The binder, an antibody Fv, covers a largely helical surface of an archaeal EthD domain-containing protein. Part of that surface is a hydrophobic patch formed by helix and strand, and part is polar and rich in glutamate.

Target: MVKLVLLKKPREGVSRDELIDYLRTVHGPHNSQLPGVDYTLSVQVDPAEEDAIPEDREHYDSSGTVPVDPADTRYDTLEIHEFDSIDDLIAAHSTDHSEEAEQGLHDVIDFEDEIAFVVRDEQLEG

Starting Fv: VH: QVQLQQSGAELVKPGASVKLSCKASGYIDILDRINWVRQRPEQGLEWIGWIVLLSDNTQYNEKFKGKATLTTDTSSSTAYMQLSRLTSEDSAVYFCARRSRGSGLGYWGQGTLVTVSA VL: DIVMTQSPATLSVTPGDRVSLSCRASQSISAMLHWYQQKSHESPRLLIKYASDLASGIPSRFSGSGSGSDFTLSINSVEPEDVGVYYCQNSKKLPYTFGAGTKLELK

This is the structural model for those sequences.
Amino acid sequence: MVKLVLLKKPREGVSRDELIDYLRTVHGPHNSQLPGVDYTLSVQVDPAEEDAIPEDREHYDSSGTVPVDPADTRYDTLEIHEFDSIDDLIAAHSTDHSEEAEQGLHDVIDFEDEIAFVVRDEQLEG
Amino acid sequence: QVQLQQSGAELVKPGASVKLSCKASGYIDILDRINWVRQRPEQGLEWIGWIVLLSDNTQYNEKFKGKATLTTDTSSSTAYMQLSRLTSEDSAVYFCARRSRGSGLGYWGQGTLVTVSA
Amino acid sequence: DIVMTQSPATLSVTPGDRVSLSCRASQSISAMLHWYQQKSHESPRLLIKYASDLASGIPSRFSGSGSGSDFTLSINSVEPEDVGVYYCQNSKKLPYTFGAGTKLELK
Repeated sequence: MVKLVLLKKPREGVSRDELIDYLRTVHGPHNSQLPGVDYTLSVQVDPAEEDAIPEDREHYDSSGTVPVDPADTRYDTLEIHEFDSIDDLIAAHSTDHSEEAEQGLHDVIDFEDEIAFVVRDEQLEG
Repeated sequence: QVQLQQSGAELVKPGASVKLSCKASGYIDILDRINWVRQRPEQGLEWIGWIVLLSDNTQYNEKFKGKATLTTDTSSSTAYMQLSRLTSEDSAVYFCARRSRGSGLGYWGQGTLVTVSA
Repeated sequence: DIVMTQSPATLSVTPGDRVSLSCRASQSISAMLHWYQQKSHESPRLLIKYASDLASGIPSRFSGSGSGSDFTLSINSVEPEDVGVYYCQNSKKLPYTFGAGTKLELK
């Protein structure tokens, strides 16, 4: 089991809301049809919205040494493409369906800003 | 810094085969593709095909099916192109070029000259 | 196959000139077009990706525009080192195809 992790932020001239809306309504549904994928979209919590950052959270450094402000993080969204194997991941991303997804993204992101990497989960004993 | 190092020039006879190599160094993304491009004397660029460097996934220009065969050695990060049944029309410089997600052909090898002479 | 048509075939310029190179696709390729520069005896170099995005390390005097089937590469002030052949490339449909090139030369 492997996960392709993708972090995105809007290209110049595109708002956070425009990027998120595109991912929710166009890109996400399209990518959910990749062969063998389990697709997840996560949206970074916006501190300007109420209760986005818990006011009494001890597991955040309240001294401000590591801020949890979306403007400081540079990325608004995280996507996960999960597959049974690396070979399945590669095959799914080598299709016309995947090529079409890249074409649509050009309007909302600059690919030079996208961060992508592959991981495996480790179950840790609690 | 990605570098692509291609094998040296080849002088071969008609009917022979040749196997060209393209070694990648630096970080290689799992989805990166090595593309092969032909440039015949005083002519433009022709796309031959691509292979995912870390797998056997390939695509070919129909024009080159049966002429070119793309393979990889993942342990050495090397892509190969075998050209079969060479004729004088196959004399050209052959480039490899790396394409990453969301880009064009961003990194090019230095090219390999193949000369087919009777 | 998508045919990429470049014009002019040759463009003679003086340093400092503003120039535009044309590329036309035989059918719509949206913004799936890349531009390359090839200097004499060198490998091609990516200049512009997706019609308008400047590739890393490319001088800002280069710019690209267009979508659909009509594309333009512009150099707002030509420098002597810009001499070479410029190719556009369809990347929307296989096989990927290149134009025949525009040769940029000094007068």

The structures and all effects on binding come from computation, with nothing tested at the bench. Binder residues carry H: or L: for the heavy or light chain, target residues have no prefix, and numbering is sequential along each chain.

At the start, CDR-H1 and CDR-H2 gather around Ile90. H:Arg33, H:Arg99 and H:Arg101 form salt bridges among Glu99, Glu102 and Glu114, while the light chain reaches Gln103, His106, Glu112 and Arg11. This design is the first baseline.

The first mutant carries H:Asp29Phe in CDR-H1, where the aspartate only grazes Ala116. Set against the baseline, its predicted binding is superior, and the replacement is kept. The phenylalanine rests against Ala116 and Phe117. This nonpolar stretch of strand probably suits an aromatic ring better than a carboxylate, which is costly to pull out of water.

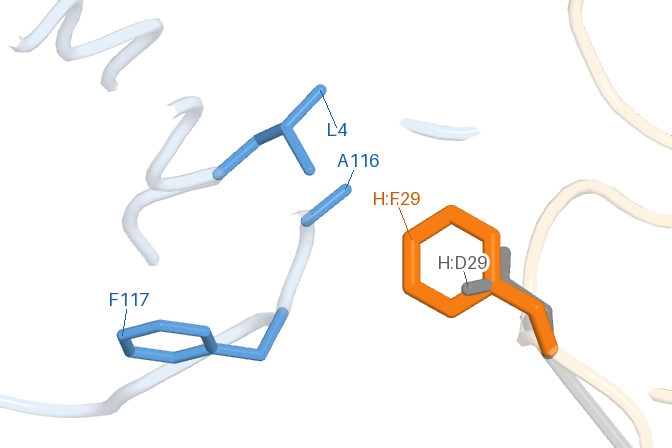
H:Asp29Phe, with the old side chain in gray, the new one in orange, and target residues Leu4, Ala116 and Phe117 in blue. Here and below, any dashes link polar atoms that lie close in one sampled model; a bond that most other predictions lack is treated as absent in the text.

L:Leu94Gln replaces a CDR-L3 leucine that has no lasting contact with the target. It leaves the Fv a stronger binder in the prediction and joins the baseline. The glutamine brushes Asp96 and Glu99. Elsewhere, L:Met32 meets His106, the L:Ser91 backbone hydrogen-bonds to Gln103, H:Ile30 trades Ile86 for Val118, and H:Arg99 loses its salt bridge to Glu99. An amide may suit these acidic surroundings better than leucine, though the gain could also be indirect.

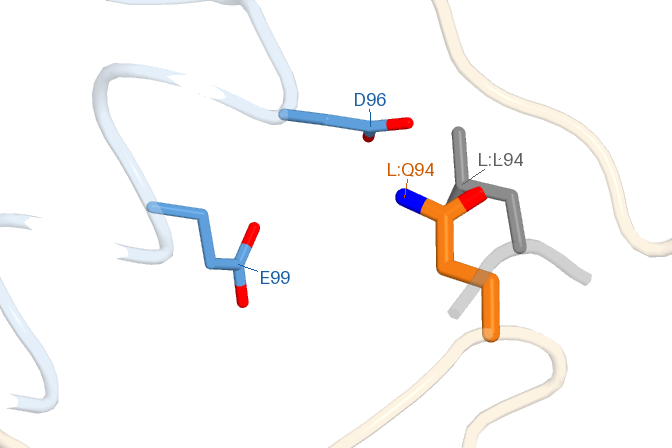
L:Leu94Gln beside Asp96 and Glu99.

H:Gly102Arg adds a long, positive side chain to CDR-H3, where the glycine backbone hydrogen-bonds to Glu102. This mutant is expected to bind about as avidly as the baseline, which stands. The arginine lies against Phe111 and pairs with Glu102 and Glu114, but sits near the positive Lys8. Meanwhile H:Arg101 leaves Lys8 and gives up its own bridge to Glu102, so the newcomer seems mostly to take over its neighbor's job.

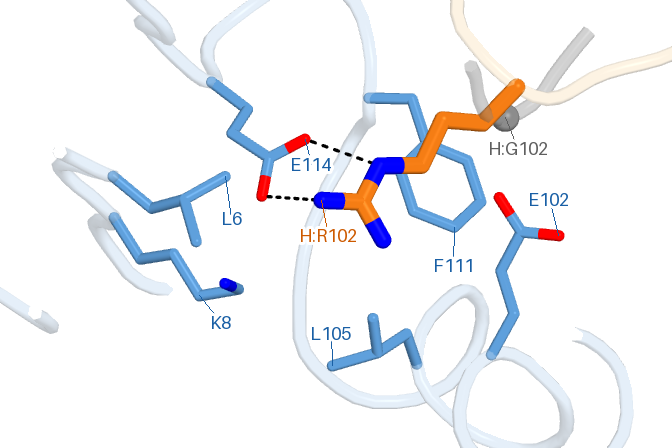
H:Gly102Arg among Lys8, Glu102, Phe111 and Glu114.

L:Ala55Lys changes a CDR-L2 alanine that makes no consistent target contact. Its computed binding is much the same as the baseline's, and alanine stays. The lysine just reaches Glu112, and L:Lys49 gains a salt bridge to Asp110. Such charge pairs may be too exposed to water to add much.

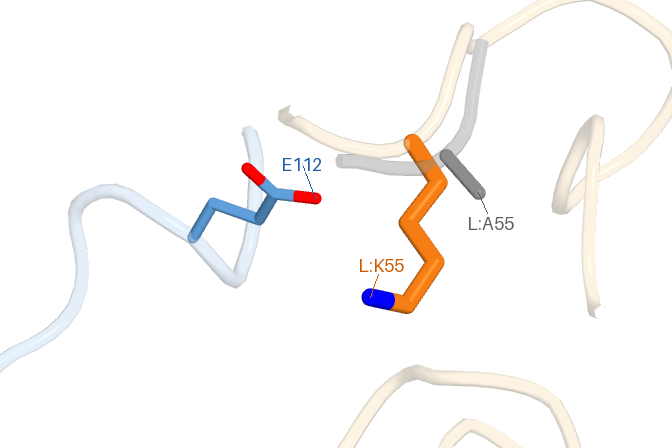
L:Ala55Lys with Glu112.

L:Met32Ser shortens a CDR-L1 residue that lies against Gln103 and His106. It leaves the Fv a roughly equal binder as modelled and is not adopted. Serine only skims Gln103, and L:Lys49 loses its packing against Glu112, which suggests that neither this nor the methionine's packing contributes much.

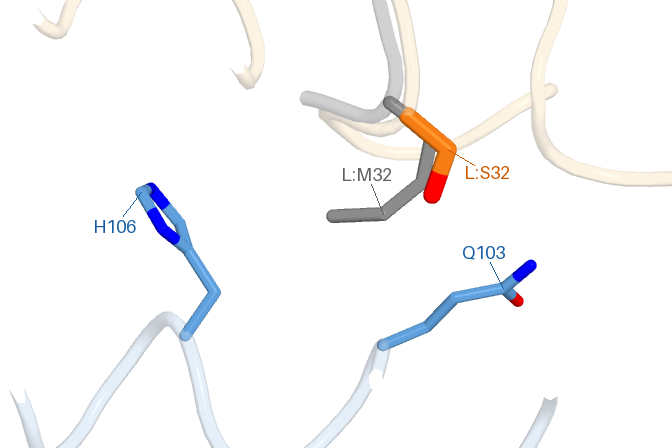
L:Met32Ser next to Gln103 and His106.

H:Asn57Thr alters a CDR-H2 residue resting on Ser94. The mutant is predicted to bind about as avidly as the baseline, so asparagine remains. Threonine makes only glancing contact with Ile90 and Ser94, and the closer fit to Ser94 appears dispensable.

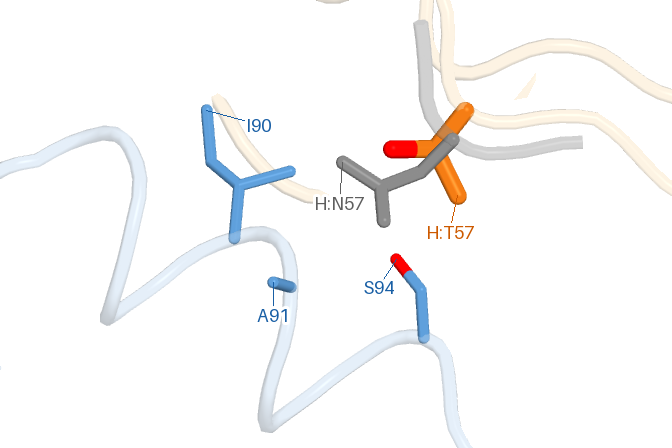
H:Asn57Thr near Ile90, Ala91 and Ser94.

H:Leu31Phe enlarges a CDR-H1 leucine nestled against Leu89, Ile90 and His93. Compared with the baseline, its predicted binding is essentially indistinguishable, and leucine is retained. The ring keeps Leu89 and His93 but exchanges Ile90 for Leu4, while H:Arg99 regains Glu99. One hydrophobic contact seems to stand in for another.

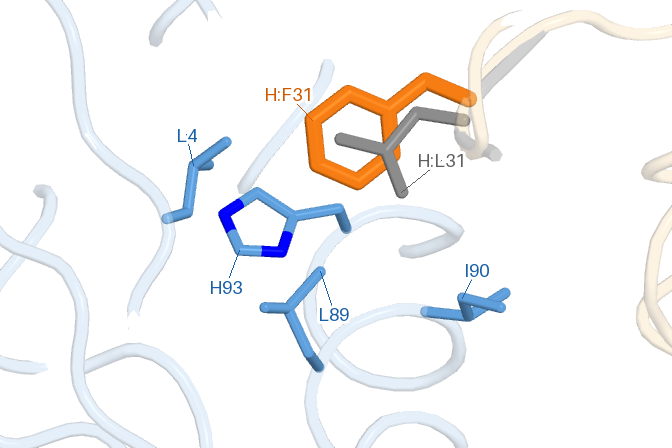
H:Leu31Phe among Leu4, Leu89, Ile90 and His93.

L:Ser91Ala removes the hydroxyl from a CDR-L3 residue that hydrogen-bonds to Gln103 through its backbone. The result is computed to be about as good a binder, and the baseline is unchanged. Alanine makes the same bond, presumably because it does not depend on the side chain.

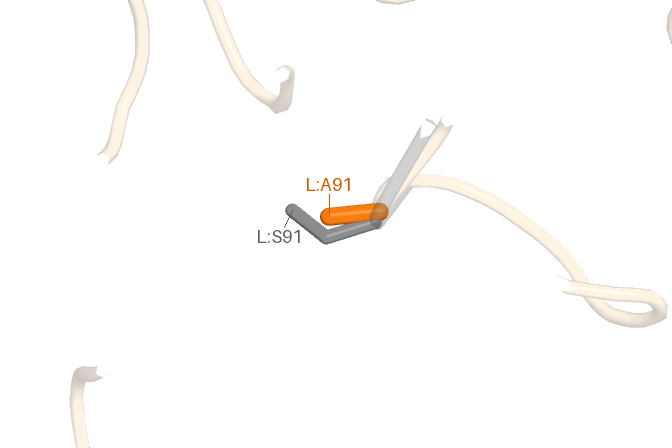
L:Ser91Ala, with no target residue near enough to draw.

H:Leu54Gly strips the side chain from a CDR-H2 leucine in light contact with Asp87 and Ile90. This mutant is expected to bind more avidly than the baseline and takes its place. Glycine itself has no stable contact, but its surroundings shift: H:Asn57 takes over from H:Ser55 against Ile90, and H:Ile30 returns from Val118 to Ile86. Less bulk or a freer backbone may let the loops settle better on the helix.

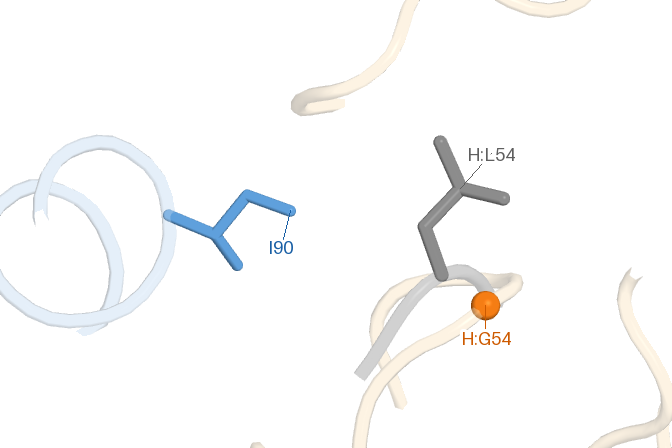
H:Leu54Gly beside Ile90.

H:Gly102Arg is now made on the baseline containing H:Gly54, again replacing the glycine whose backbone bonds to Glu102. Its predicted binding is inferior, and it is dropped. The arginine once more engages Glu102, Phe111 and Glu114 close to Lys8, and H:Arg101 again loses its bridge to Glu102. This time H:Asn57 also comes off Ile90. The exchange of arginines probably gains nothing, and here it may disturb the new seating of CDR-H2.

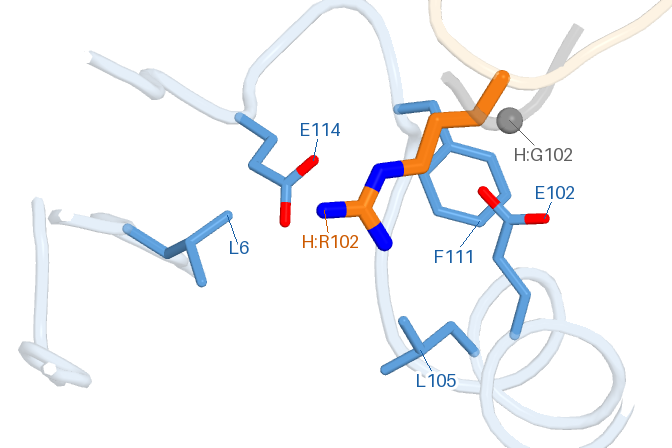
H:Gly102Arg with Leu6, Glu102, Leu105, Phe111 and Glu114.

H:Gly104Pro replaces a CDR-H3 glycine with no persistent target contact. It leaves the Fv a weaker binder in the prediction, so glycine stays. Proline makes no lasting contact either. H:Phe29 and H:Arg101 gain some packing, but L:Met32 loses His106 and L:Ser91 loses its bond to Gln103. Proline's restricted backbone may reshape the loop and shift how the light chain meets the target.

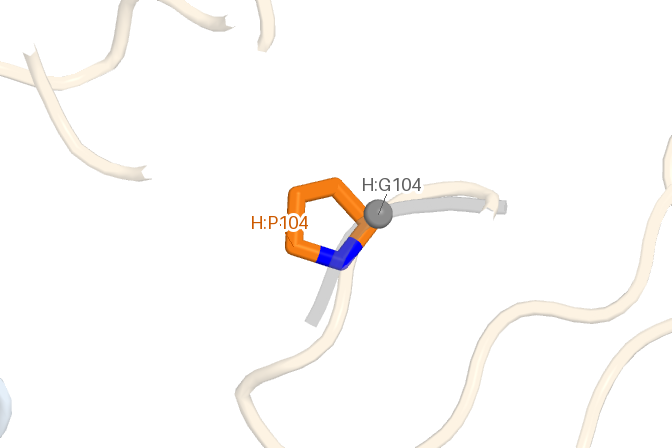
H:Gly104Pro, with no target residue within drawing range.

L:Ser30Lys puts a positive charge at a CDR-L1 position that does not regularly touch the target. The mutant is modelled as binding about as avidly as the baseline and is not carried forward. Lysine finds no partner and likely remains in solvent.

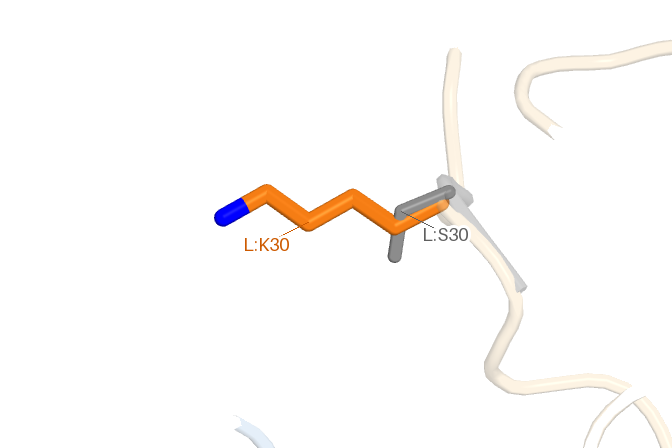
L:Ser30Lys, with no target residue close enough to appear.

L:Ala55Lys is repeated on the present baseline, where the alanine still lacks a regular partner. Computed binding is practically indistinguishable between the two, and the baseline holds. The lysine again only grazes Glu112, apparently too loosely to matter.

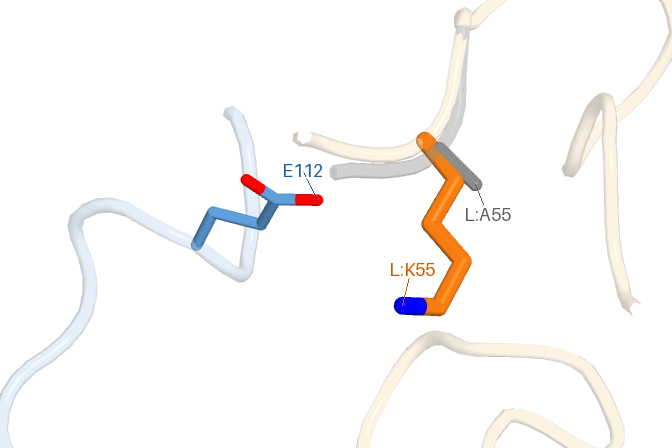
L:Ala55Lys alongside Glu112.

H:Leu31Asp puts a carboxylate in place of the leucine that contacts Leu89, Ile90 and His93. It makes the Fv a far weaker predicted binder and is discarded. Aspartate retains only a faint touch on His93, and H:Asn57 loses Ile90, though H:Phe29 gains Leu4. Since phenylalanine is tolerated here, the likely cause is lost nonpolar packing together with a charge facing a hydrophobic patch.

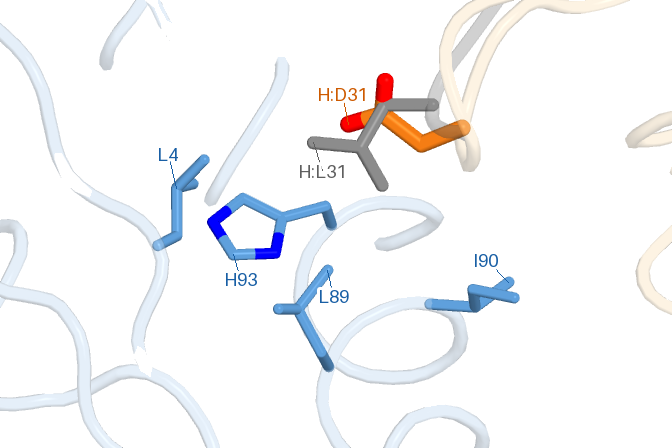
H:Leu31Asp with Leu4, Leu89, Ile90 and His93.

L:Met32Leu substitutes a branched side chain for the methionine on Gln103 and His106. This mutant is expected to bind about as avidly as the baseline, and methionine stays. Leucine holds Gln103 but not His106, and H:Arg101 loses its packing against Glu114. As with serine, the position appears undemanding.

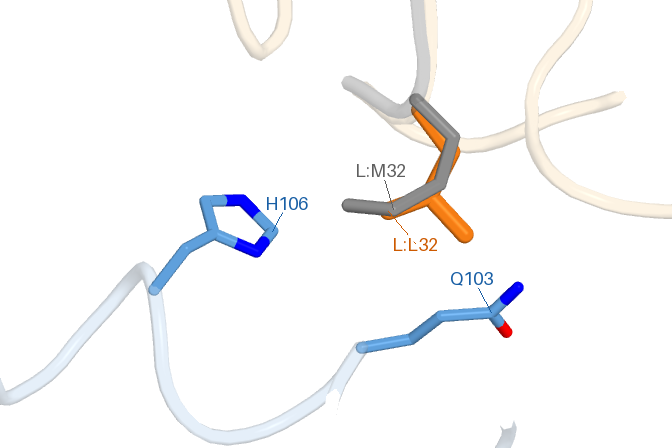
L:Met32Leu beside Gln103 and His106.

The best design is H:Asp29Phe + H:Leu54Gly + L:Leu94Gln. It is predicted to bind far better than the starting Fv, and its interface is modelled with confidence.

Final Fv: VH: QVQLQQSGAELVKPGASVKLSCKASGYIFILDRINWVRQRPEQGLEWIGWIVLGSDNTQYNEKFKGKATLTTDTSSSTAYMQLSRLTSEDSAVYFCARRSRGSGLGYWGQGTLVTVSA VL: DIVMTQSPATLSVTPGDRVSLSCRASQSISAMLHWYQQKSHESPRLLIKYASDLASGIPSRFSGSGSGSDFTLSINSVEPEDVGVYYCQNSKKQPYTFGAGTKLELK

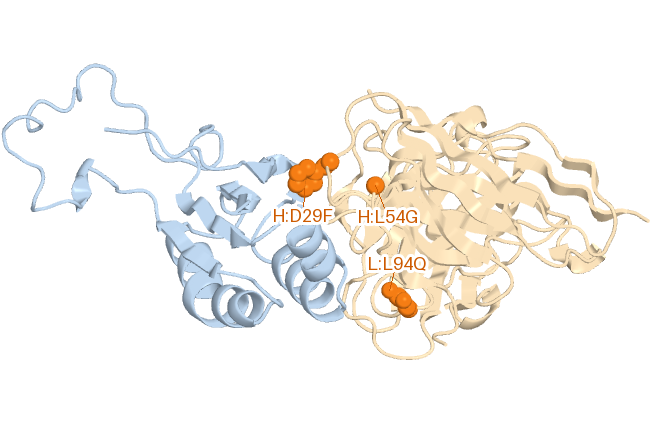
The final complex, with the target in pale blue, the binder in pale orange, and side chains that differ from the start as orange spheres.

The predictions favor a binder that covers the hydrophobic patch with nonpolar CDR-H1 side chains: H:Phe29 on Ala116 and Phe117, H:Ile30 on Ile86 and Ile90, and leucine or phenylalanine at H:31 on Leu89 and His93. On the charged surface, H:Arg33, H:Arg99, H:Arg101 and L:Lys49 pair with glutamates and L:Asp53 with Arg11, although no mutant tests these residues directly. At the margins, glycine is preferred to leucine at H:54, and glutamine to leucine at L:94, while L:32, L:91 and H:57 tolerate the replacements tried.

Predicted binding gains nothing from lysine at L:30 or L:55. It is best served by keeping the CDR-H3 glycines, since arginine at H:102 is neutral at best and proline at H:104 is harmful, and above all by keeping aspartate out of H:31.